Q: How can a small helical binder grip a site that sets oily leucines, valines and phenylalanines beside charged arginines? The target is a START domain-containing protein of the bacterial coenzyme Q-binding COQ10 family, and the binder has 68 residues.

Target: MTTDVLPATIDLHRPLKRATFELSTTAWLPQSVDEVFPFFGDAHNLDILTPPWLRFAILTPKPIPMHAGTLIDYRISLRGLPMRWRTRISLWEPNRRFVDEQLRGPYLEWIHTHTFEPLDGGTLMKDTVRYRVPGGGLVNRFFVQHDVERIFRYRLEALRRHFGCGPSPHDRDVAVRRLR

Starting binder: NDDEEEIDRSEYDALEFLVKLVKEALKQIENDPELSEEEKEEAKKEFKRMLRRARARIRKLRRRMRRR

This is the structural model for those sequences.
């Protein structure tokens, strides 16, 4: 069976606009899911996880109740270009999983799945982002993959700092692969 | 109507991001150590085409969004 996992490199033969990429990371946190998941119930905790160079600011007024259908507007700066981002929470399953997706922003597609599973007395948290960029594989190779890897490495370290832990054998570092 | 505005705004933001990135890539491509000269030429050609198309589409979107 041919695998969908390919290096995130330019394939000049394939149509650039069809390139879809997946970023993934896994972090083990020593707290139980009941302690980890509520952190994500307050959208403003994204400030803790978001790198300072993005100049992240939530525009939606407090309070922001979290459930399927919730809309959150925020502002970021990508490579010096300020922009608005609108996200929708498309799935909210307390203590198990949630999904957010871009409704407005710089990507052609951005779907971020967060999963939480009990493991070894703590929580195995996985982030998976499926994304497509304007300019496809070419633009991803030169810029976007590097940008998203930096963002999610920061997020991983911020999670560890917040939950008071170092790396574990369960962790999987940030990786990007081409899906098609 | 509201869906159409949302689509226009999302396309506009994506195209602005694309323009920013392509301009930066055109500056950097000559010094990329991982590309052959042939790959550099093909990438530059594609980047320039992307830039022309993105700018044309941005102009059309600006007119539509300002009229609304």
């Amino acid at each position: 069976m041919t695998t969908d996992v390919l290096p995130a490199t330019i394939d000049l033969h394939r149509p650039l606009k069809r390139a879809t990429f997946e970023l993934s990371t896994t972090a083990w946190l020593p707290q139980s899911v009941d302690e980890v998941f509520p952190f994500f119930g307050d959208a403003h905790n994204l400030d803790i996880l978001t790198p300072p160079w993005l100049r992240f600011a939530i525009l939606t007024p407090k309070p922001i109740p979290m459930h399927a259908g919730t809309l959150i507007d925020y502002r970021i700066s990508l490579r010096g270009l300020p922009m608005r981002w609108r996200t929708r929470i498309s799935l909210w399953e307390p203590n198990r999983r949630f999904v957010d997706e871009q409704l407005r922003g710089p990507y052609l597609e951005w779907i971020h799945t967060h999963t939480f599973e009990p493991l070894d007395g703590g929580t195995l948290m996985k982030d998976t982002v499926r994304y497509r960029v304007p300019g496809g594989g070419l633009v991803n190779r030169f810029f976007v993959q590097h940008d998203v890897e930096r963002i999610f490495r920061y997020r991983l370290e911020a999670l560890r700092r917040h939950f008071g832990c170092g790396p574990s054998p369960h962790d999987r570092d940030v990786a990007v692969r081409r899906l098609r | 109507n509201d869906d159409e505005e949302e689509i226009d705004r999302s396309e506009y933001d994506a195209l602005e991001f694309l323009v920013k990135l392509v301009k930066e890539a055109l500056k950097q491509i000559e010094n990329d150590p991982e590309l052959s000269e042939e790959e550099k030429e093909e990438a530059k050609k594609e980047f320039k085409r992307m830039l022309r198309r993105a700018r044309a589409r941005i102009r059309k979107l600006r007119r539509r969004m300002r009229r609304r």

A: It has to cover the greasy surface without stranding charges away from water. Every structure and outcome here is computed, with no assay behind it.

Q: Where does a mutant with E6L and F17Y, both in the binder's first helix, stand against the start?

A: Ahead in predicted binding, so both mutations stay. The start has no reliable pose, whereas now L6 rests on the target's R104 and Y17 on its L78, P106 and V144. Leucine can lie along arginine's hydrocarbon stem, and tyrosine keeps an aromatic ring while adding a polar tip. Either could be responsible.

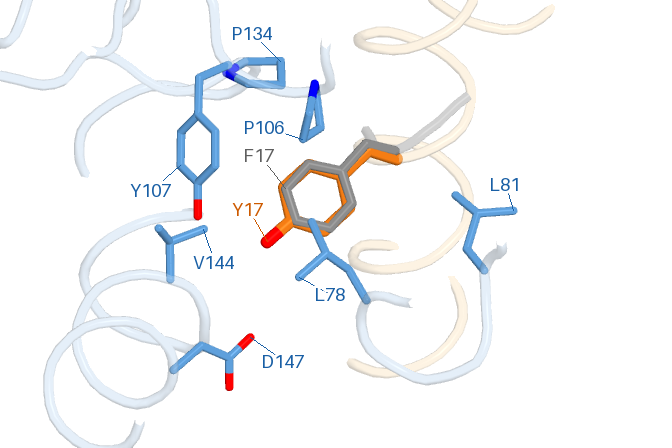
F17Y near the target's L78, P106 and V144, with the old side chain gray, the new one orange and target residues blue. In every panel, a dashed line is a polar contact in that particular model; the text counts only contacts that most of the models share.

Q: Could F47M with M50Y, in the second helix, boost binding?

A: No, the prediction is weaker, so both are dropped. M47 keeps the target's L138 but loses F142. Y50 meets the target's P134 in place of G135, L138 and V139, and the pose shifts, taking binder L6 and R9 off target R104. The original pair probably fits this hydrophobic stretch better.

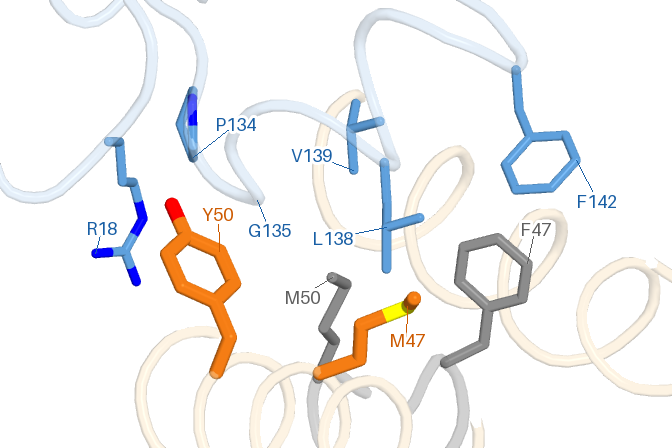
M50Y and F47M beside the target's P134, L138, V139 and F142.

Q: Would A14S, E16L, E24L and K48R make the binder better?

A: Yes, the modelled gain is large, and this becomes the best design so far. L24 gives up glutamate's salt bridge to target R79 but lies against R79 and F143, plausibly a better match for that aromatic neighbour. S14 still meets target P106, L16 only grazes target L81, and R48 makes no lasting contact. Binder E34 also gains a salt bridge to target R141. The credit cannot be divided.

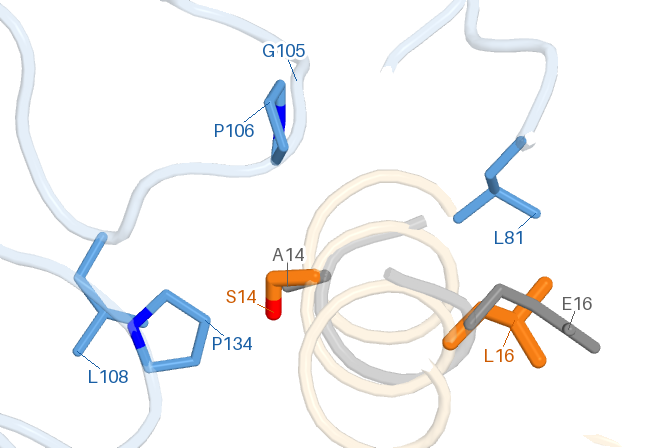
A14S and E16L near the target's L81, G105 and P106.

Q: Are L6E and A25G expected to increase affinity?

A: No, a decrease is expected. E6 still lies on target R104, but forms no salt bridge. G25 hardly reaches target F143, which alanine's methyl group touched. Glycine also tends to loosen helices, so it may cost both packing and stability.

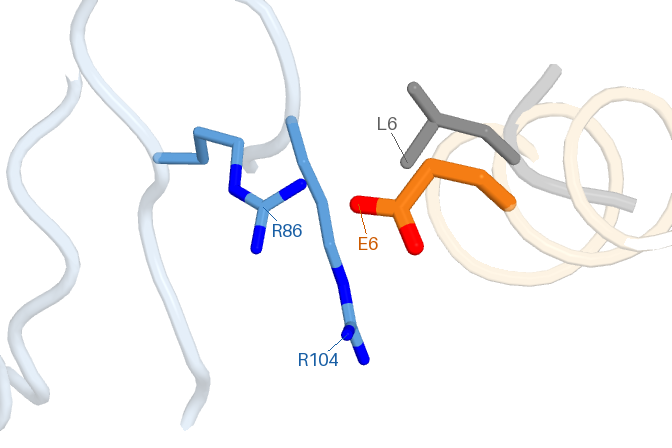
L6E beside the target's R86 and R104.

Q: How does D13S with M50Q compare with the best design so far?

A: About level in the prediction, and it is not kept. S13 trades contact with target M83 and a salt bridge to R104 for contact with G105. Q50 loses the target's L16, L138 and V139 but hydrogen-bonds to the backbone of G135. New contacts, including binder Y17 on target M83, may offset the losses.

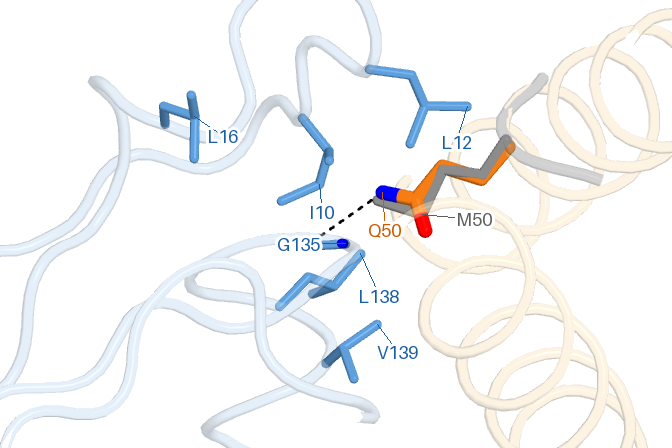
M50Q among the target's L16, G135, L138 and V139.

Q: Could S14A and F47L strengthen binding?

A: No, predicted binding falls sharply. A14 touches target P106 just as serine did. L47 keeps target L138 but loses F142, and binder L35 loses F142 too. As with methionine, removing the ring at 47 seems to uncover that phenylalanine, though S14A may share the blame.

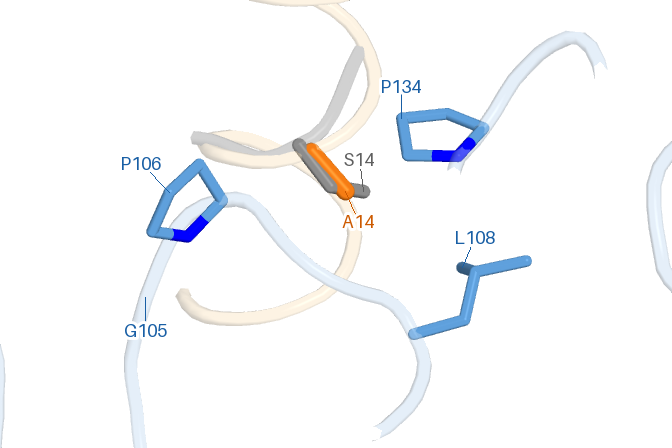
S14A near the target's G105, P106 and P134.

Q: Would L18V with E46F improve the binder?

A: Probably not; it looks far worse, with no dependable pose computed. Previously L18 sat on target P134 and E46 on target L138. Valine is shorter and less comfortable in a helix, while phenylalanine adds bulk and removes a charge, but the cause is unresolved.

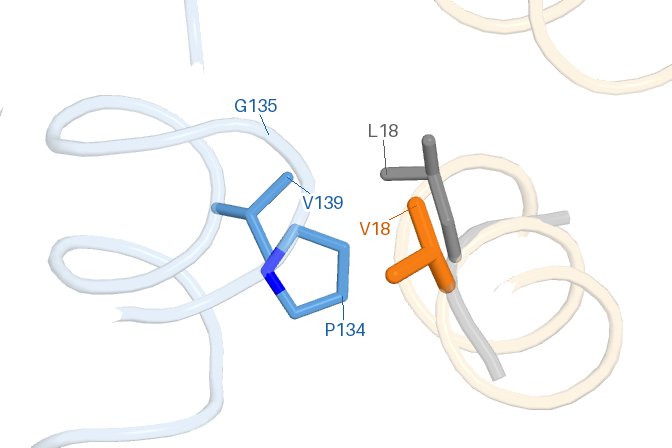
L18V laid onto the earlier pose, near the target's P134, G135 and V139.

Q: Should affinity rise with D13Y and E42D?

A: No, a large drop is expected. Y13 loses target M83 and the R104 salt bridge, merely brushing L81 and P82. D42 loses a faint touch on target L12. Binder R9 also leaves target R104, and Y17 leaves target V144. Since the serine mutant lost that bridge and stayed level, tyrosine's bulk is the likelier problem at 13.

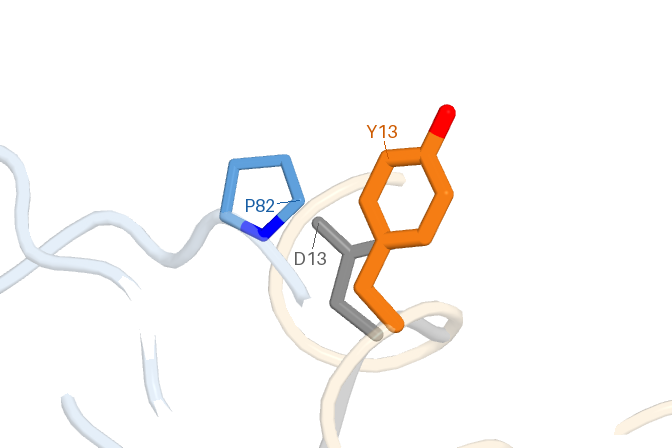
D13Y near the target's P82, with the old binder laid onto the new pose.

Q: Where does Y17T with F47R stand?

A: Far behind in the prediction, with no trustworthy pose. Y17 had spanned the target's L78, L81, P106 and V144, a reach threonine lacks. Arginine would bring a charge to where F47 met the target's L138 and F142. Either change could undo the hydrophobic fit.

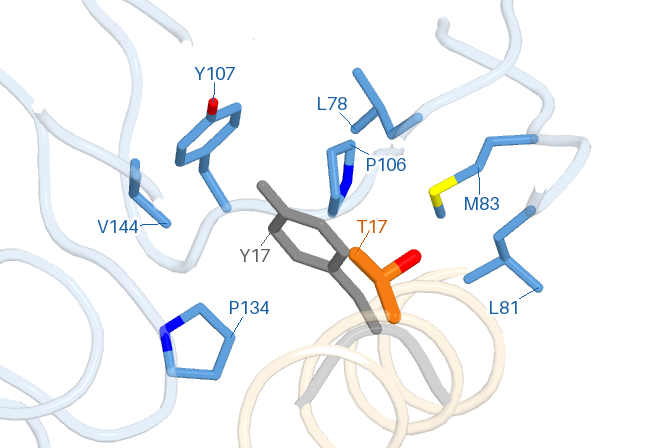
Y17T laid onto the earlier pose, among the target's L78, L81, P106 and V144.

Q: Could L24W and E42Y boost binding?

A: No, they are predicted to reduce it greatly. W24 keeps the target's R79 and F143, and Y42 settles onto target L12, which glutamate barely reached. However, binder L21 loses target V139, and M50 loses target L16. The larger rings may prevent their neighbours from seating.

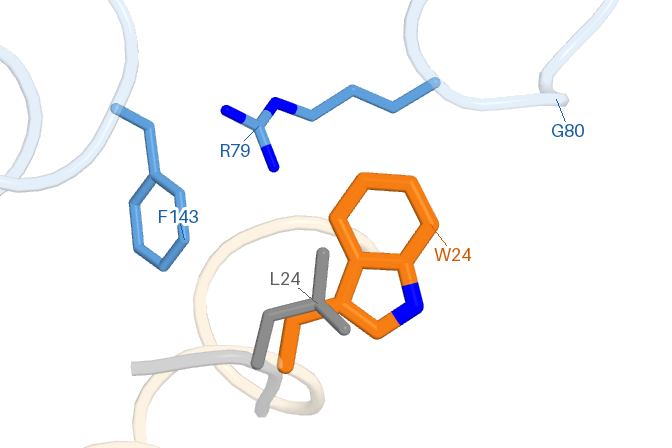
L24W beside the target's R79, G80 and F143.

Q: Would L16M with A25S make a better binder?

A: Probably not; the model rates it worse. M16 skims target L81 as leucine did, and S25 still meets target F143. Binder S14 gains hydrogen bonds to the target backbone, while M50 loses target L16. These contacts explain little, though a hydroxyl may suit F143 less than a plain methyl does.

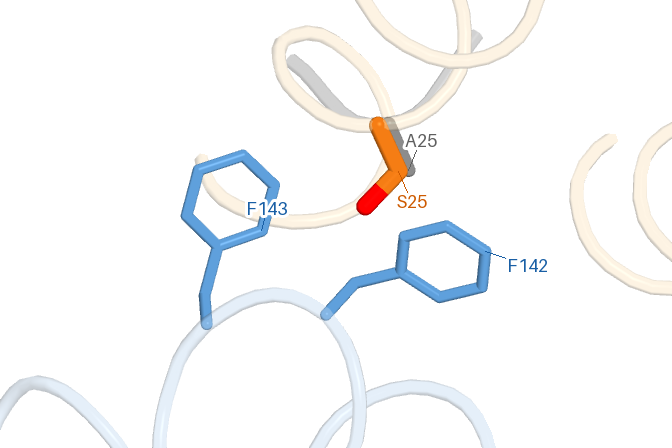
A25S next to the target's F142 and F143.

Q: Is L6E expected to raise affinity when paired with I29M?

A: No, a steep decrease is expected. E6 again stays on target R104, while M29 loses isoleucine's contact with target F142. This mutant fares worse than L6E with A25G, which suggests that I29's hold on F142 matters.

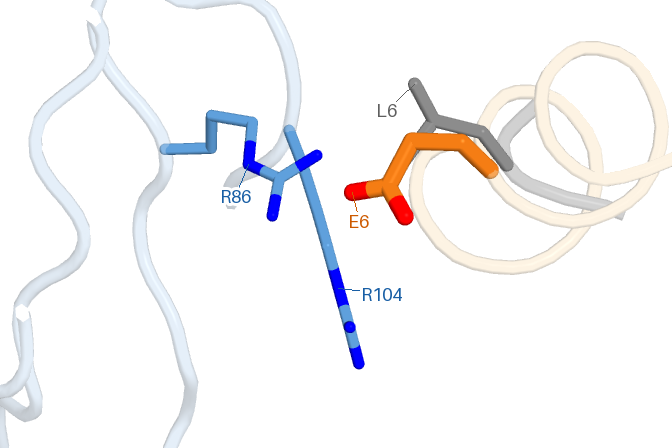
L6E with the target's R86 and R104.

Q: Where do R9K and D32N leave the binder?

A: Ahead, by prediction, so this is now the best design so far. K9 lies against target R104 as arginine did, still positive beside positive. In the loop, N32 gives up a salt bridge to target R141 and just brushes F142. Binder E34 loses its R141 bridge too, and M50 loses target L16. The contacts don't account for the gain.

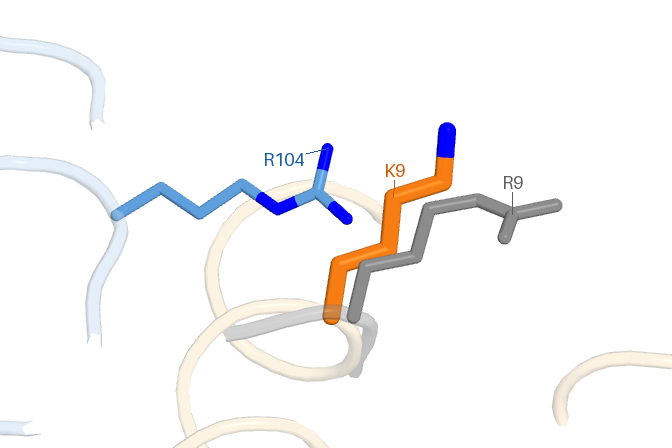
R9K beside the target's R104.

Q: Could L18Y, L24E, R49S and R53T tighten binding?

A: No, the prediction is far poorer and yields no credible pose. R49 and R53 had no lasting target contacts, whereas L18 met target P134 and L24 met target R79 and F143. An earlier design docked with E24, so that residue alone is an unlikely explanation. Crowding by Y18 is one possibility.

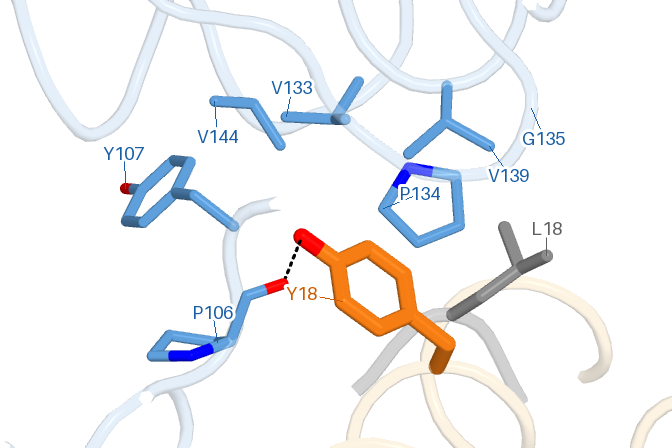
L18Y near the target's P106, P134 and V139.

Q: Would K9R, Y17M, L24F and F47Y improve it?

A: Probably not; it looks far worse and is modelled in a different pose. R9 leaves target R104, and M17 only grazes target R79, abandoning tyrosine's hydrophobic patch. F24 moves from the target's R79 and F143 to F142. Y47 leaves the target's L138 and F142 for F143 and P134, hydrogen-bonding to the latter's backbone. Changing several hydrophobic anchors together seems to lose the fit.

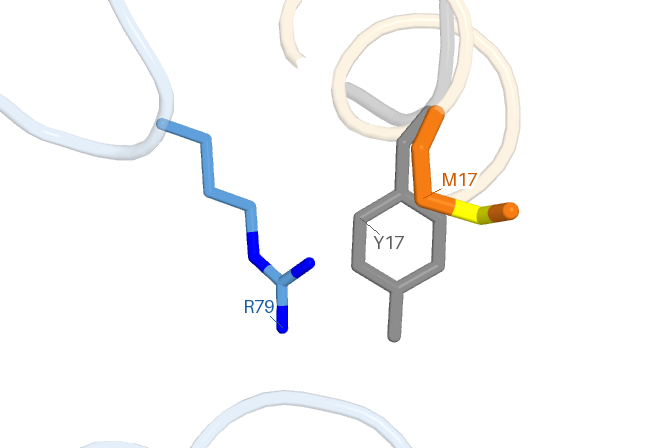
Y17M near the target's R79, with the old binder laid onto the new pose.

Q: Is an affinity increase expected from L24M and A43H?

A: No, little change is expected, and neither is kept. M24 covers the target's R79 and F143 as leucine did, consistent with their similar size and oiliness. H43 sits more fully on the target's L138 and F142 than alanine did, without evident benefit.

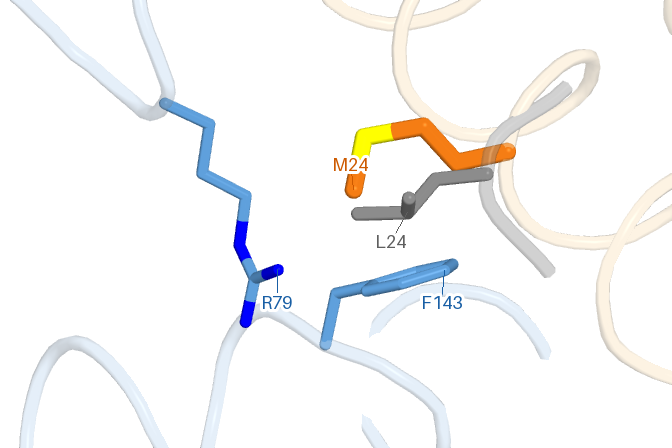
L24M against the target's R79 and F143.

Q: Which design is best overall?

A: The one carrying E6L, R9K, A14S, E16L, F17Y, E24L, D32N and K48R. It has a confidently modelled interface and is predicted to bind far better than the start.

Final binder: NDDEELIDKSEYDSLLYLVKLVKLALKQIENNPELSEEEKEEAKKEFRRMLRRARARIRKLRRRMRRR

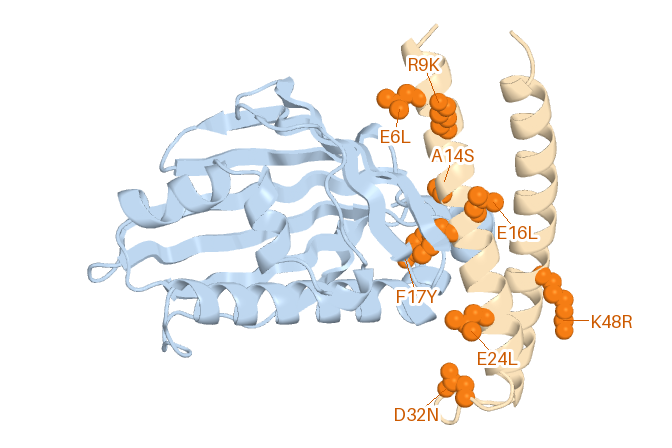
The final complex, with the target pale blue, the binder pale orange and side chains that differ from the start as orange spheres.

Q: What does this target want from a binder?

A: The predictions favor a well-fitted hydrophobic face, though mutations always came in groups, so each preference is an inference. Binder Y17 spans the target's L78, L81, P106 and V144, with L18 on P134 and L21 on V139 and F143. Target F143 also favors alanine at binder position 25 and leucine or methionine at 24. Target F142 favors isoleucine at 29 and phenylalanine at 47, which also covers L138. Binder M50 covers target G135, L138 and V139, although the glutamine mutant holds level.

At the polar edge, binder L6, K9, S10 and D13 gather around target R104, with a small residue favored at 13. S10 and K20 hydrogen-bond to the target backbone at G105 and R79, respectively.

The predictions argue against removing the ring at 17, replacing F47 or L18, putting glutamate at 6 or glycine or serine at 25, and forcing aromatic bulk into 13, 24 or 50. Preserving salt bridges appears less important than preserving the hydrophobic fit.